# A minibinder against a Bacillales DNA-entry nuclease

The starting design was an 88-residue minibinder that lay against the DNA-entry nuclease from Bacillales mainly through its second helix and second strand.

Target sequence: MVLLGCAVVMWLRGDLPVYREADAAVTLVFPKERYPQTAAHIADAIAHGESPICTLDRDRAEEHRKASLKGVPVKSGYDRDEWPMAMCAEGGAGADIAYIKPADNRGAGSWIANQLENYPDGTRVRIVVK

Starting design: GKLKVKEIKYDNEEAAKVLLENLEVFDVLLDTPDGKSEIFLAWIETEEGDEYNLKIKVIRKGNLLYLKIKMKDEKGKEYFFDVILEIQ

Here is the predicted structure of the unmutated complex.
């Protein structure tokens, strides 16, 4: 049987990306009780294989958001939340999208941005929901 | 903690409408300590799918928040606001 695919070859050579707590310079504890809908989205996305790591990449956030939301319609009364976030190098095409009430989603996004304001792009941030 | 708009100064009525319809979702402004100044990044998406990025400088004095807001649309056009909010 042929076992070849990029992922399999990368795994055998040790190239497959592996998340570890030590790979993040910063851990950000996301407040589940304050933003429960966004918290649920983050947790669900990570459980289904999306990255719990955000490598800050703010200059490409607009590009990432356009790619991630392509083909995802606006739903009245909701925001389209992305995980990984548009501000992350891991974001963009293929991000998990959920419809979240605006107060939850916008509060969460602004809270995260404010917590990370003083870290330069390239900083690796692990997001933990508690 | 609810916020009430006491005053808003603007040069563009449609931009002001967008801001006012979405301002109460910015609960993070209340994280500003009394007597301190903070800068918050935020964003707004309208029902039509139009996006705006915001930079909000907050100065807190007691139950009042003094905001200087720059709001930028998708074409890069900037709108500026001075807002006073009262904490209820």

In binder helix 2, Asp27 and Asp31 formed salt bridges with target Arg34, while Val28 rested on target Ser110 and Trp111. Strand 2 followed the target helix bearing Arg106 and Asn114, bringing binder Glu45 to target Arg65 and Arg80. All structures and binding outcomes here come from computational prediction, and none was measured.

## Helix 2 and strand 2

The first step changed Val28 to Gly in helix 2 and Glu45 to Asp in strand 2, altering the contact with target Ser110 and Trp111 and the pairing with Arg65 and Arg80. Predicted binding was improved, and the variant became the parent, the design on which further changes were made. The Gly28 backbone hydrogen-bonded to target Ser110 and Asn114, while Asp45 kept the salt bridges and added a bond to the backbone of target Arg80. Smaller residues may have allowed a closer fit, though neither change could be credited alone.

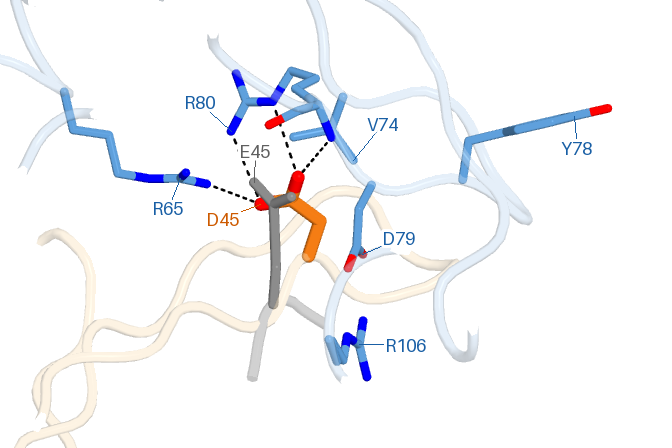
Glu45 to Asp, with the old side chain in gray, the new one in orange and target residues, including Arg65, Asp79 and Arg80, in blue. The close-ups each come from a single predicted structure, whose polar contacts are dashed; a bond that most other predictions lack is treated as absent in the text.

Next came Ile39 to Ser, at a strand 2 position that only grazed target Glu117. Predicted affinity was far lower, and the binder could not be placed reliably. So marginal a contact did not explain the loss.

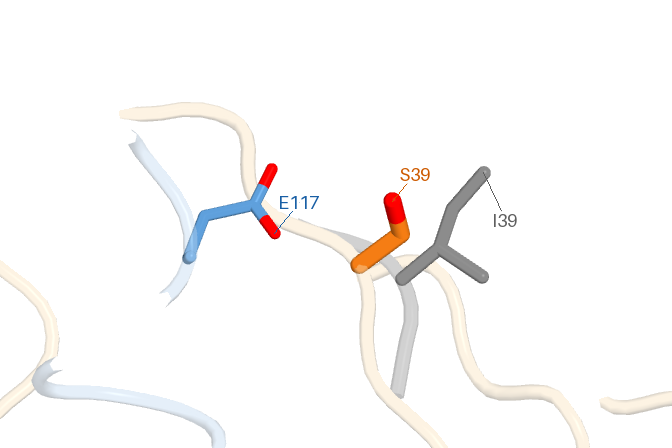
Ile39 to Ser beside target Glu117.

Trp43 to Tyr and Asp45 to Gln were made together in strand 2. The tryptophan had lain against target Ala61, Arg65 and Ala86, and the aspartate had paired with Arg65 and Arg80. The variant came out far behind in the prediction, with no dependable binding geometry. The smaller ring, the missing charge or both could have been responsible.

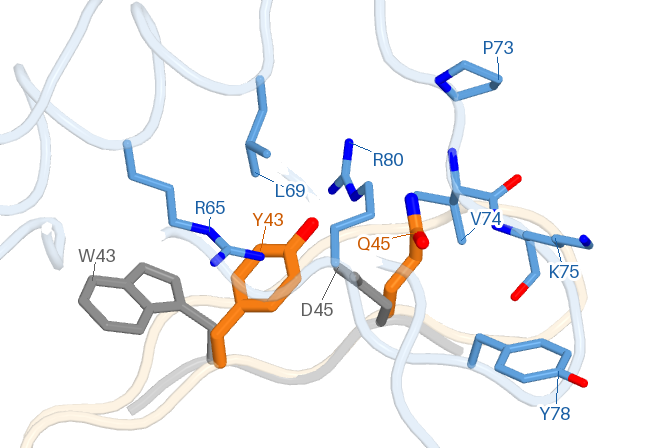
Trp43 to Tyr and Asp45 to Gln, overlaid on the parent's pose near target Arg65, Val74 and Arg80.

Glu38 to Gly removed a strand 2 side chain that sat against the like-charged target Glu117. This was predicted to weaken binding greatly. Gly38 hardly reached that glutamate, and binder Val25 and Phe26 lost packing on the target helix. Any relief of repulsion was perhaps outweighed by lost contact or a more flexible strand.

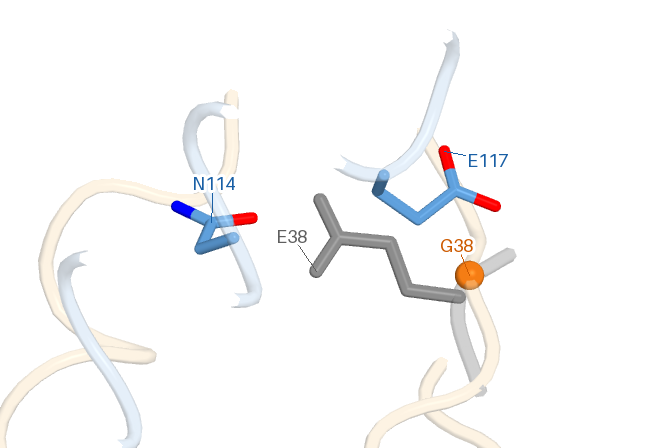
Glu38 to Gly with target Asn114 and Glu117.

The following step combined Asn22 to Tyr in helix 1 with Leu41 to Tyr in strand 2. Asn22 had hydrogen-bonded to target Arg106, whereas Leu41 had just brushed target Arg58 and Ala61. Predicted binding was sharply reduced, and the complex became uncertain. Either bulky ring may have been hard to accommodate.

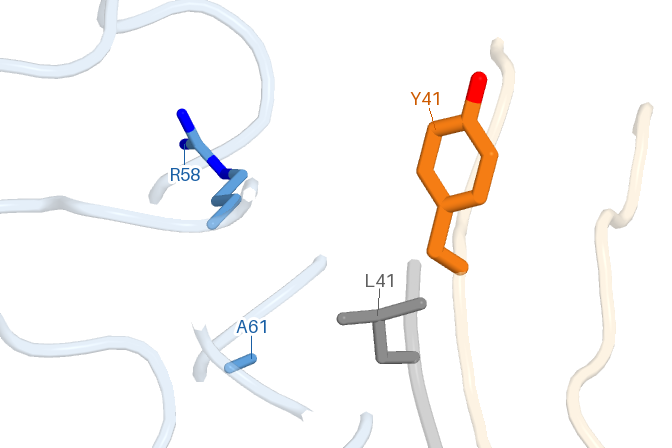
Leu41 to Tyr near target Arg58 and Ala61.

Glu38 to Leu again replaced the acid facing target Glu117. Predicted affinity was much higher, making this the new parent. Leu38 packed against target Ala113, Asn114 and Glu117, and binder Leu29 gained contact with target Ser110. Set beside the glycine result, this suggested that removing the repulsion paid off when a substantial nonpolar side chain remained to cover the helix surface.

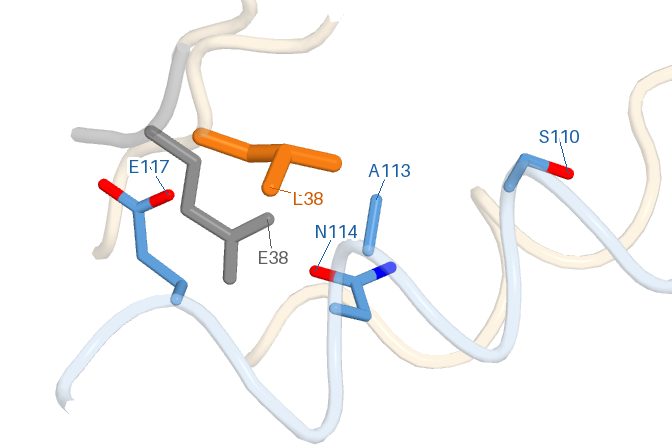
Glu38 to Leu among target Ser110, Ala113, Asn114 and Glu117.

## The loops around helix 2

Val25 to Thr, in the loop before helix 2, was paired with Trp43 to Tyr in strand 2. The valine had touched target Ala103 and Arg106, and the tryptophan Ala61, Arg65 and Ala86. Together the changes were expected to hurt badly, and no reliable complex emerged. Both reduced nonpolar surface, but their effects could not be separated here.

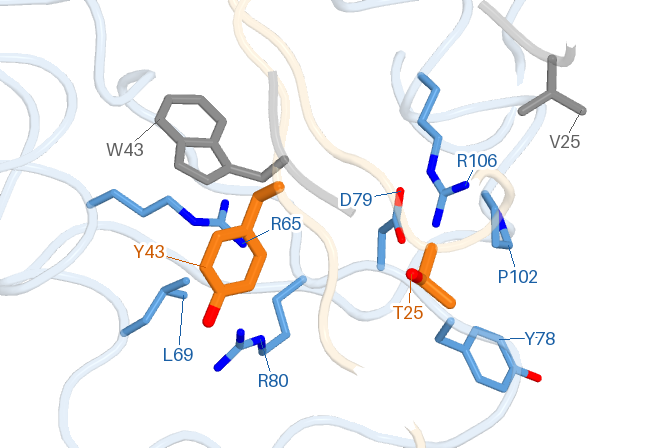
Val25 to Thr and Trp43 to Tyr, superimposed on the parent's pose with target Arg65, Pro102 and Arg106.

Val25 to Thr, at the same contact with target Ala103 and Arg106, was then combined with Val83 to Ile, a strand 5 position with no consistent target contact. Predicted binding was again greatly reduced, leaving the binder's placement unresolved. Suspicion fell on the shared threonine, although an effect of Ile83 on the fold remained possible.

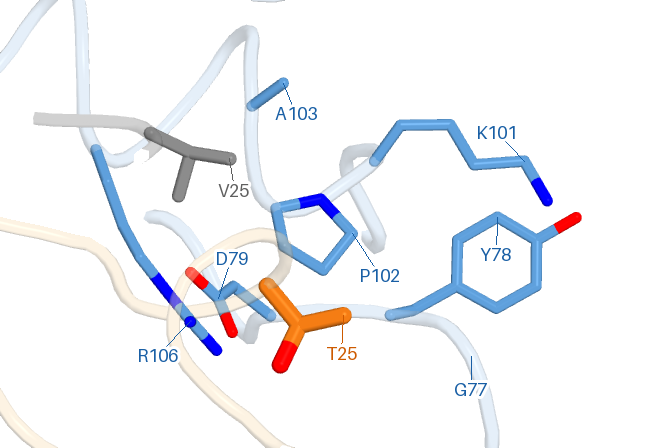
Val25 to Thr, laid onto the parent's pose near target Pro102, Ala103 and Arg106.

Another step changed Asp27 to Lys in helix 2 and Thr32 to Trp in the loop after it. Asp27 had hydrogen-bonded to target Tyr35 and, through its backbone, Arg34; Thr32 had bonded to target Asn114. The pair was predicted to weaken binding severely and gave no trustworthy structure of the complex. A positive charge near the arginine or a large ring replacing a small hydroxyl group could each have contributed.

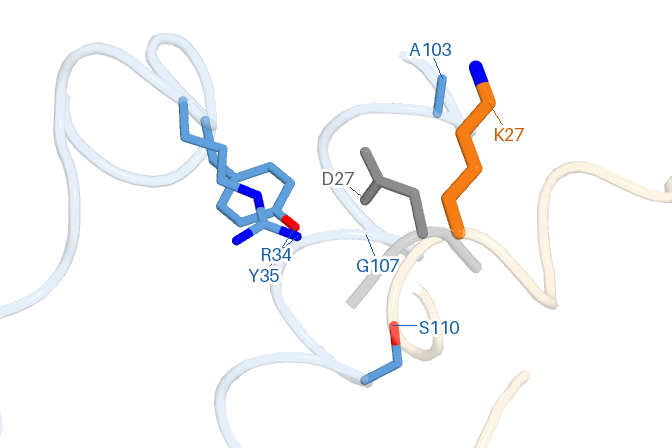
Asp27 to Lys, overlaid on the parent's pose beside target Arg34 and Tyr35.

Val25 to Thr was then made alone, isolating the side chain against target Ala103 and Arg106. It came out far behind in the prediction, again without a settled pose. Threonine is nearly the shape of valine but swaps a methyl for a hydroxyl, so this spot probably needed a nonpolar group. The change could have sufficed for the losses in both earlier pairs containing it.

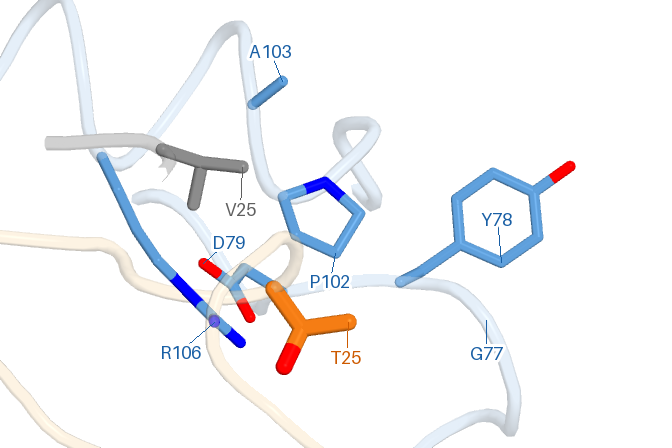
Val25 to Thr, placed on the parent's pose with target Asp79, Ala103 and Arg106.

## Strand 2 and the contacts around target Arg106

Ile39 to Ser and Leu41 to Ile altered strand 2 residues that only skimmed the target, the former at Glu117 and the latter at Arg58 and Ala61. The combination was predicted to strengthen binding, and both changes were carried forward. The Ser39 backbone hydrogen-bonded to target Glu117, Ile41 settled against target Ala61 and Glu62, and binder Trp43 also reached that Glu62. Isoleucine's branched shape suits strands and may have improved the fit. Serine had fared poorly before, but that variant lacked both Leu38 and Ile41, so its effect apparently depended on its neighbors.

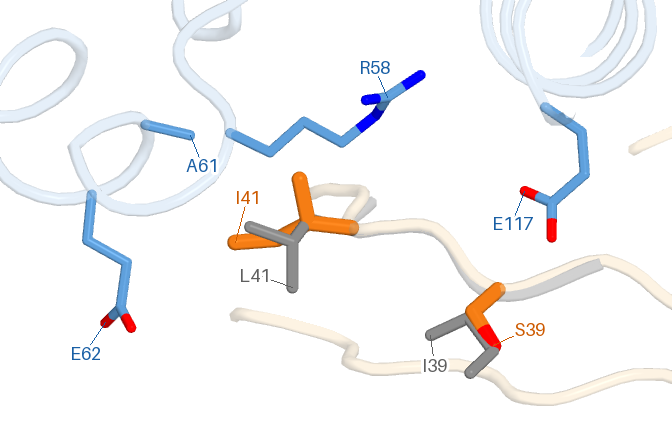
Ile39 to Ser and Leu41 to Ile with target Arg58, Ala61, Glu62 and Glu117.

Asp27 to Ser came with Leu38 to Lys. In helix 2 the aspartate had engaged target Arg34 and Tyr35, and in strand 2 the leucine had covered target Ala113, Asn114 and Glu117. Predicted affinity was much lower. Ser27 kept only glancing contacts, while Lys38 bonded to the backbone of target Asn114 but left Ala113 and formed no salt bridge with Glu117. Lost hydrogen bonds or lost nonpolar packing could account for the result.

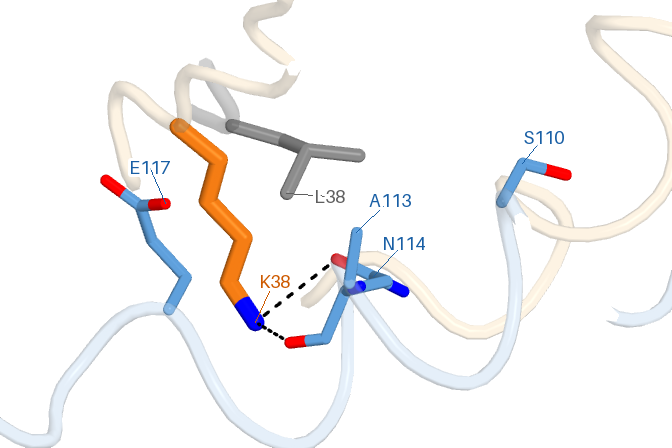
Leu38 to Lys facing target Ala113, Asn114 and Glu117.

Asn22 to Leu in helix 1 and Phe26 to Gly in the following loop both changed partners of target Arg106. The asparagine had hydrogen-bonded to it, and the ring had rested on it and on target Ser110. Predicted binding was reduced. Both positions retained only backbone hydrogen bonds, binder Val25 lost its packing, and binder Asp45 lost its salt bridge to target Arg65. The original side chains probably helped to seat this region.

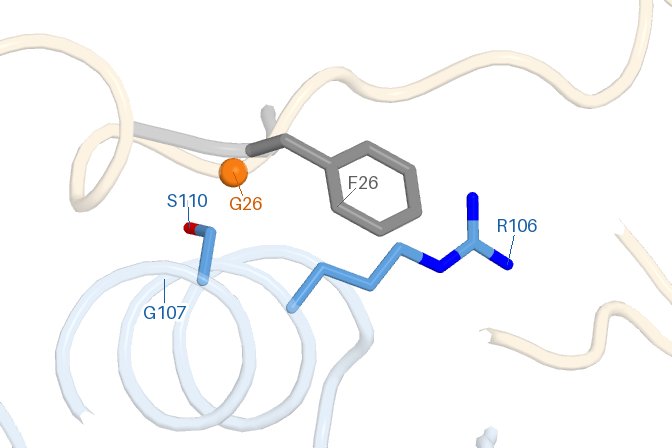
Phe26 to Gly next to target Arg106, Gly107 and Ser110.

Ile44 to Trp in strand 2 accompanied Lys72 to Arg in strand 4. The isoleucine had leaned on target Arg106, and the lysine had paired with target Glu62. This variant came out behind in the prediction. Both new residues kept those interactions, so the local contacts offered no clear explanation. Elsewhere, binder Asn22 and Phe26 lost contacts while Val25 and Asp27 gained some, hinting at a rearrangement.

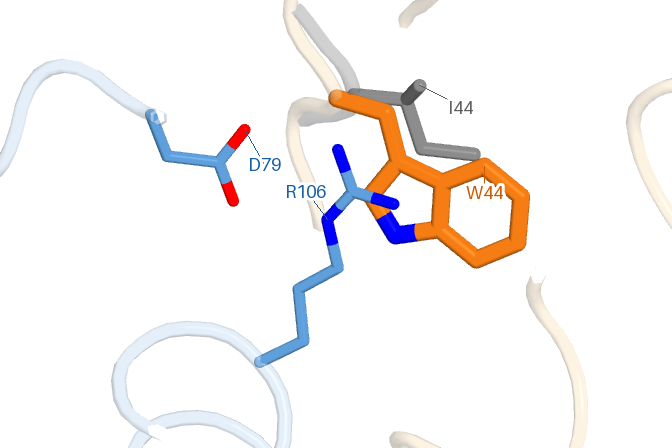
Ile44 to Trp with target Asp79 and Arg106.

## The surface at target Ser110 and Asn114

Thr32 to Ile replaced the loop residue hydrogen-bonded to target Asn114, and Lys77 to Glu reversed a strand 5 charge that had no lasting contact with the target. The changes were expected to hurt considerably. Ile32 scarcely met the asparagine, Glu77 found no partner, and the binder shifted, losing contacts at target Ala103 and Arg106. The missing hydroxyl was a plausible cause, though it was not isolated.

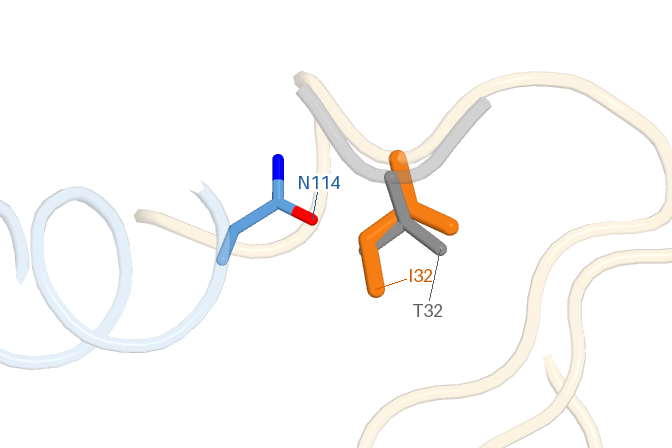
Thr32 to Ile beside target Asn114.

Gly28 to Ala added a methyl group where the helix 2 backbone bonded to target Ser110 and Asn114. Predicted affinity fell steeply. Ala28 touched target Ser110 and Trp111, much as the original valine had, but its backbone bond to Ser110 disappeared and the binder moved. Even a small side chain seemed to obstruct the close approach that glycine allowed.

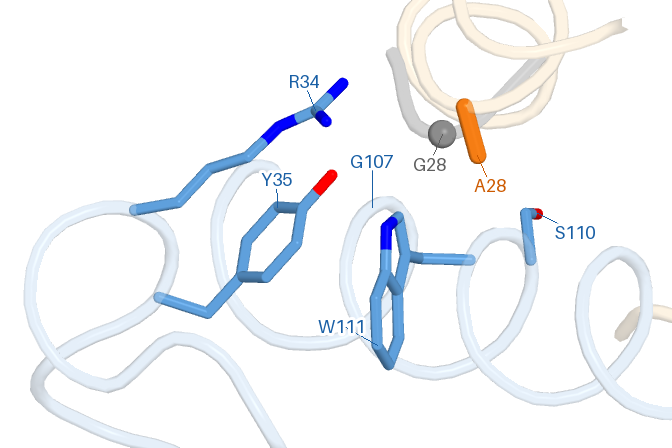
Gly28 to Ala among target Tyr35, Gly107, Ser110 and Trp111.

## Strand 2 and the target's arginines

Asp45 to Gln, this time alone, neutralized the strand 2 residue paired with target Arg65 and Arg80. It was predicted to weaken binding greatly. Gln45 hydrogen-bonded to target Arg80 and the Tyr78 backbone, but the salt bridges were gone. Since both glutamate and aspartate had made them, negative charge appeared to matter here despite the nearby target Asp79.

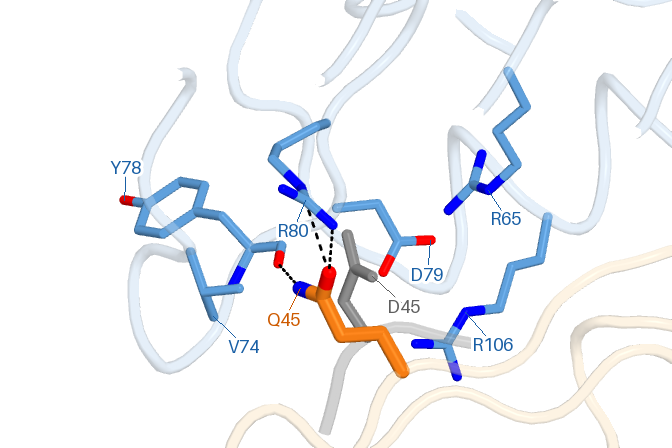
Asp45 to Gln with target Arg65, Tyr78, Asp79 and Arg80.

Ile44 to Glu in strand 2 was combined with Asn53 to His in strand 3. The isoleucine had lain against target Arg106, while the asparagine had only approached target Glu62. Predicted binding was much reduced. Glu44 made no salt bridge to target Arg106 and merely grazed Arg65, His53 had no stable partner, and binder Asn22 and Val25 lost contacts. Nonpolar packing on the arginine may have been worth more than an opposite charge, though His53 could have contributed.

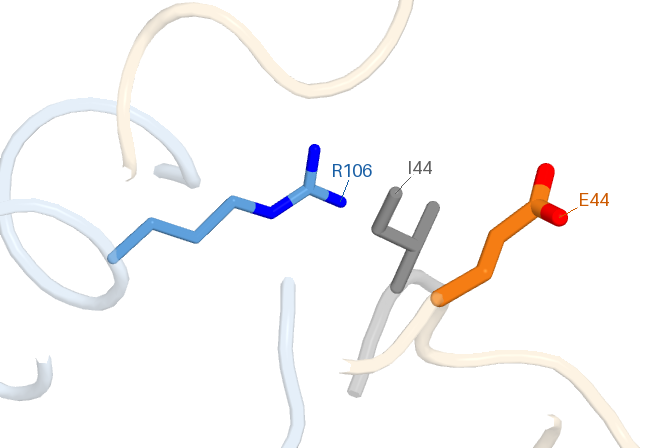
Ile44 to Glu near target Arg106.

## The whole interface

The best design was the parent formed by Ile39 to Ser and Leu41 to Ile, which also carried Val28 to Gly, Glu38 to Leu and Glu45 to Asp. Its predicted affinity was far higher than that of the starting design, and its interface was modelled with confidence.

Final design: GKLKVKEIKYDNEEAAKVLLENLEVFDGLLDTPDGKSLSFIAWIDTEEGDEYNLKIKVIRKGNLLYLKIKMKDEKGKEYFFDVILEIQ

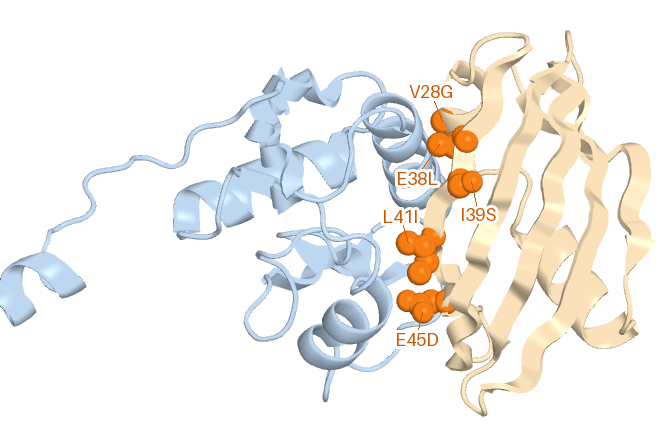
The final complex, with the target in pale blue, the binder in pale orange and side chains that differ from the start as orange spheres.

Along the target helix from Ala103 to Glu117, the predictions favored close backbone contact flanked by nonpolar side chains. On the binder, that meant glycine at 28, valine at 25 and leucine at 38, each supported by a single change. At target Arg65 and Arg80, they favored an acid at binder position 45, with binder Glu51 pairing alongside it.

Evidence from paired changes was less direct. It supported keeping binder Asn22, Asp27 and Thr32 for hydrogen bonds, Phe26 and Trp43 for aromatic packing, and Ile44 against target Arg106. Binder Ser39 was favored only in the company of Leu38 and Ile41.

The predictions argued against a hydroxyl at binder position 25, even a methyl at 28, an acid or glycine at 38, and a neutral amide at 45. They also advised caution in trading nonpolar packing for an opposite charge, since neither Lys38 nor Glu44 on the binder formed the salt bridge that its surroundings seemed to offer.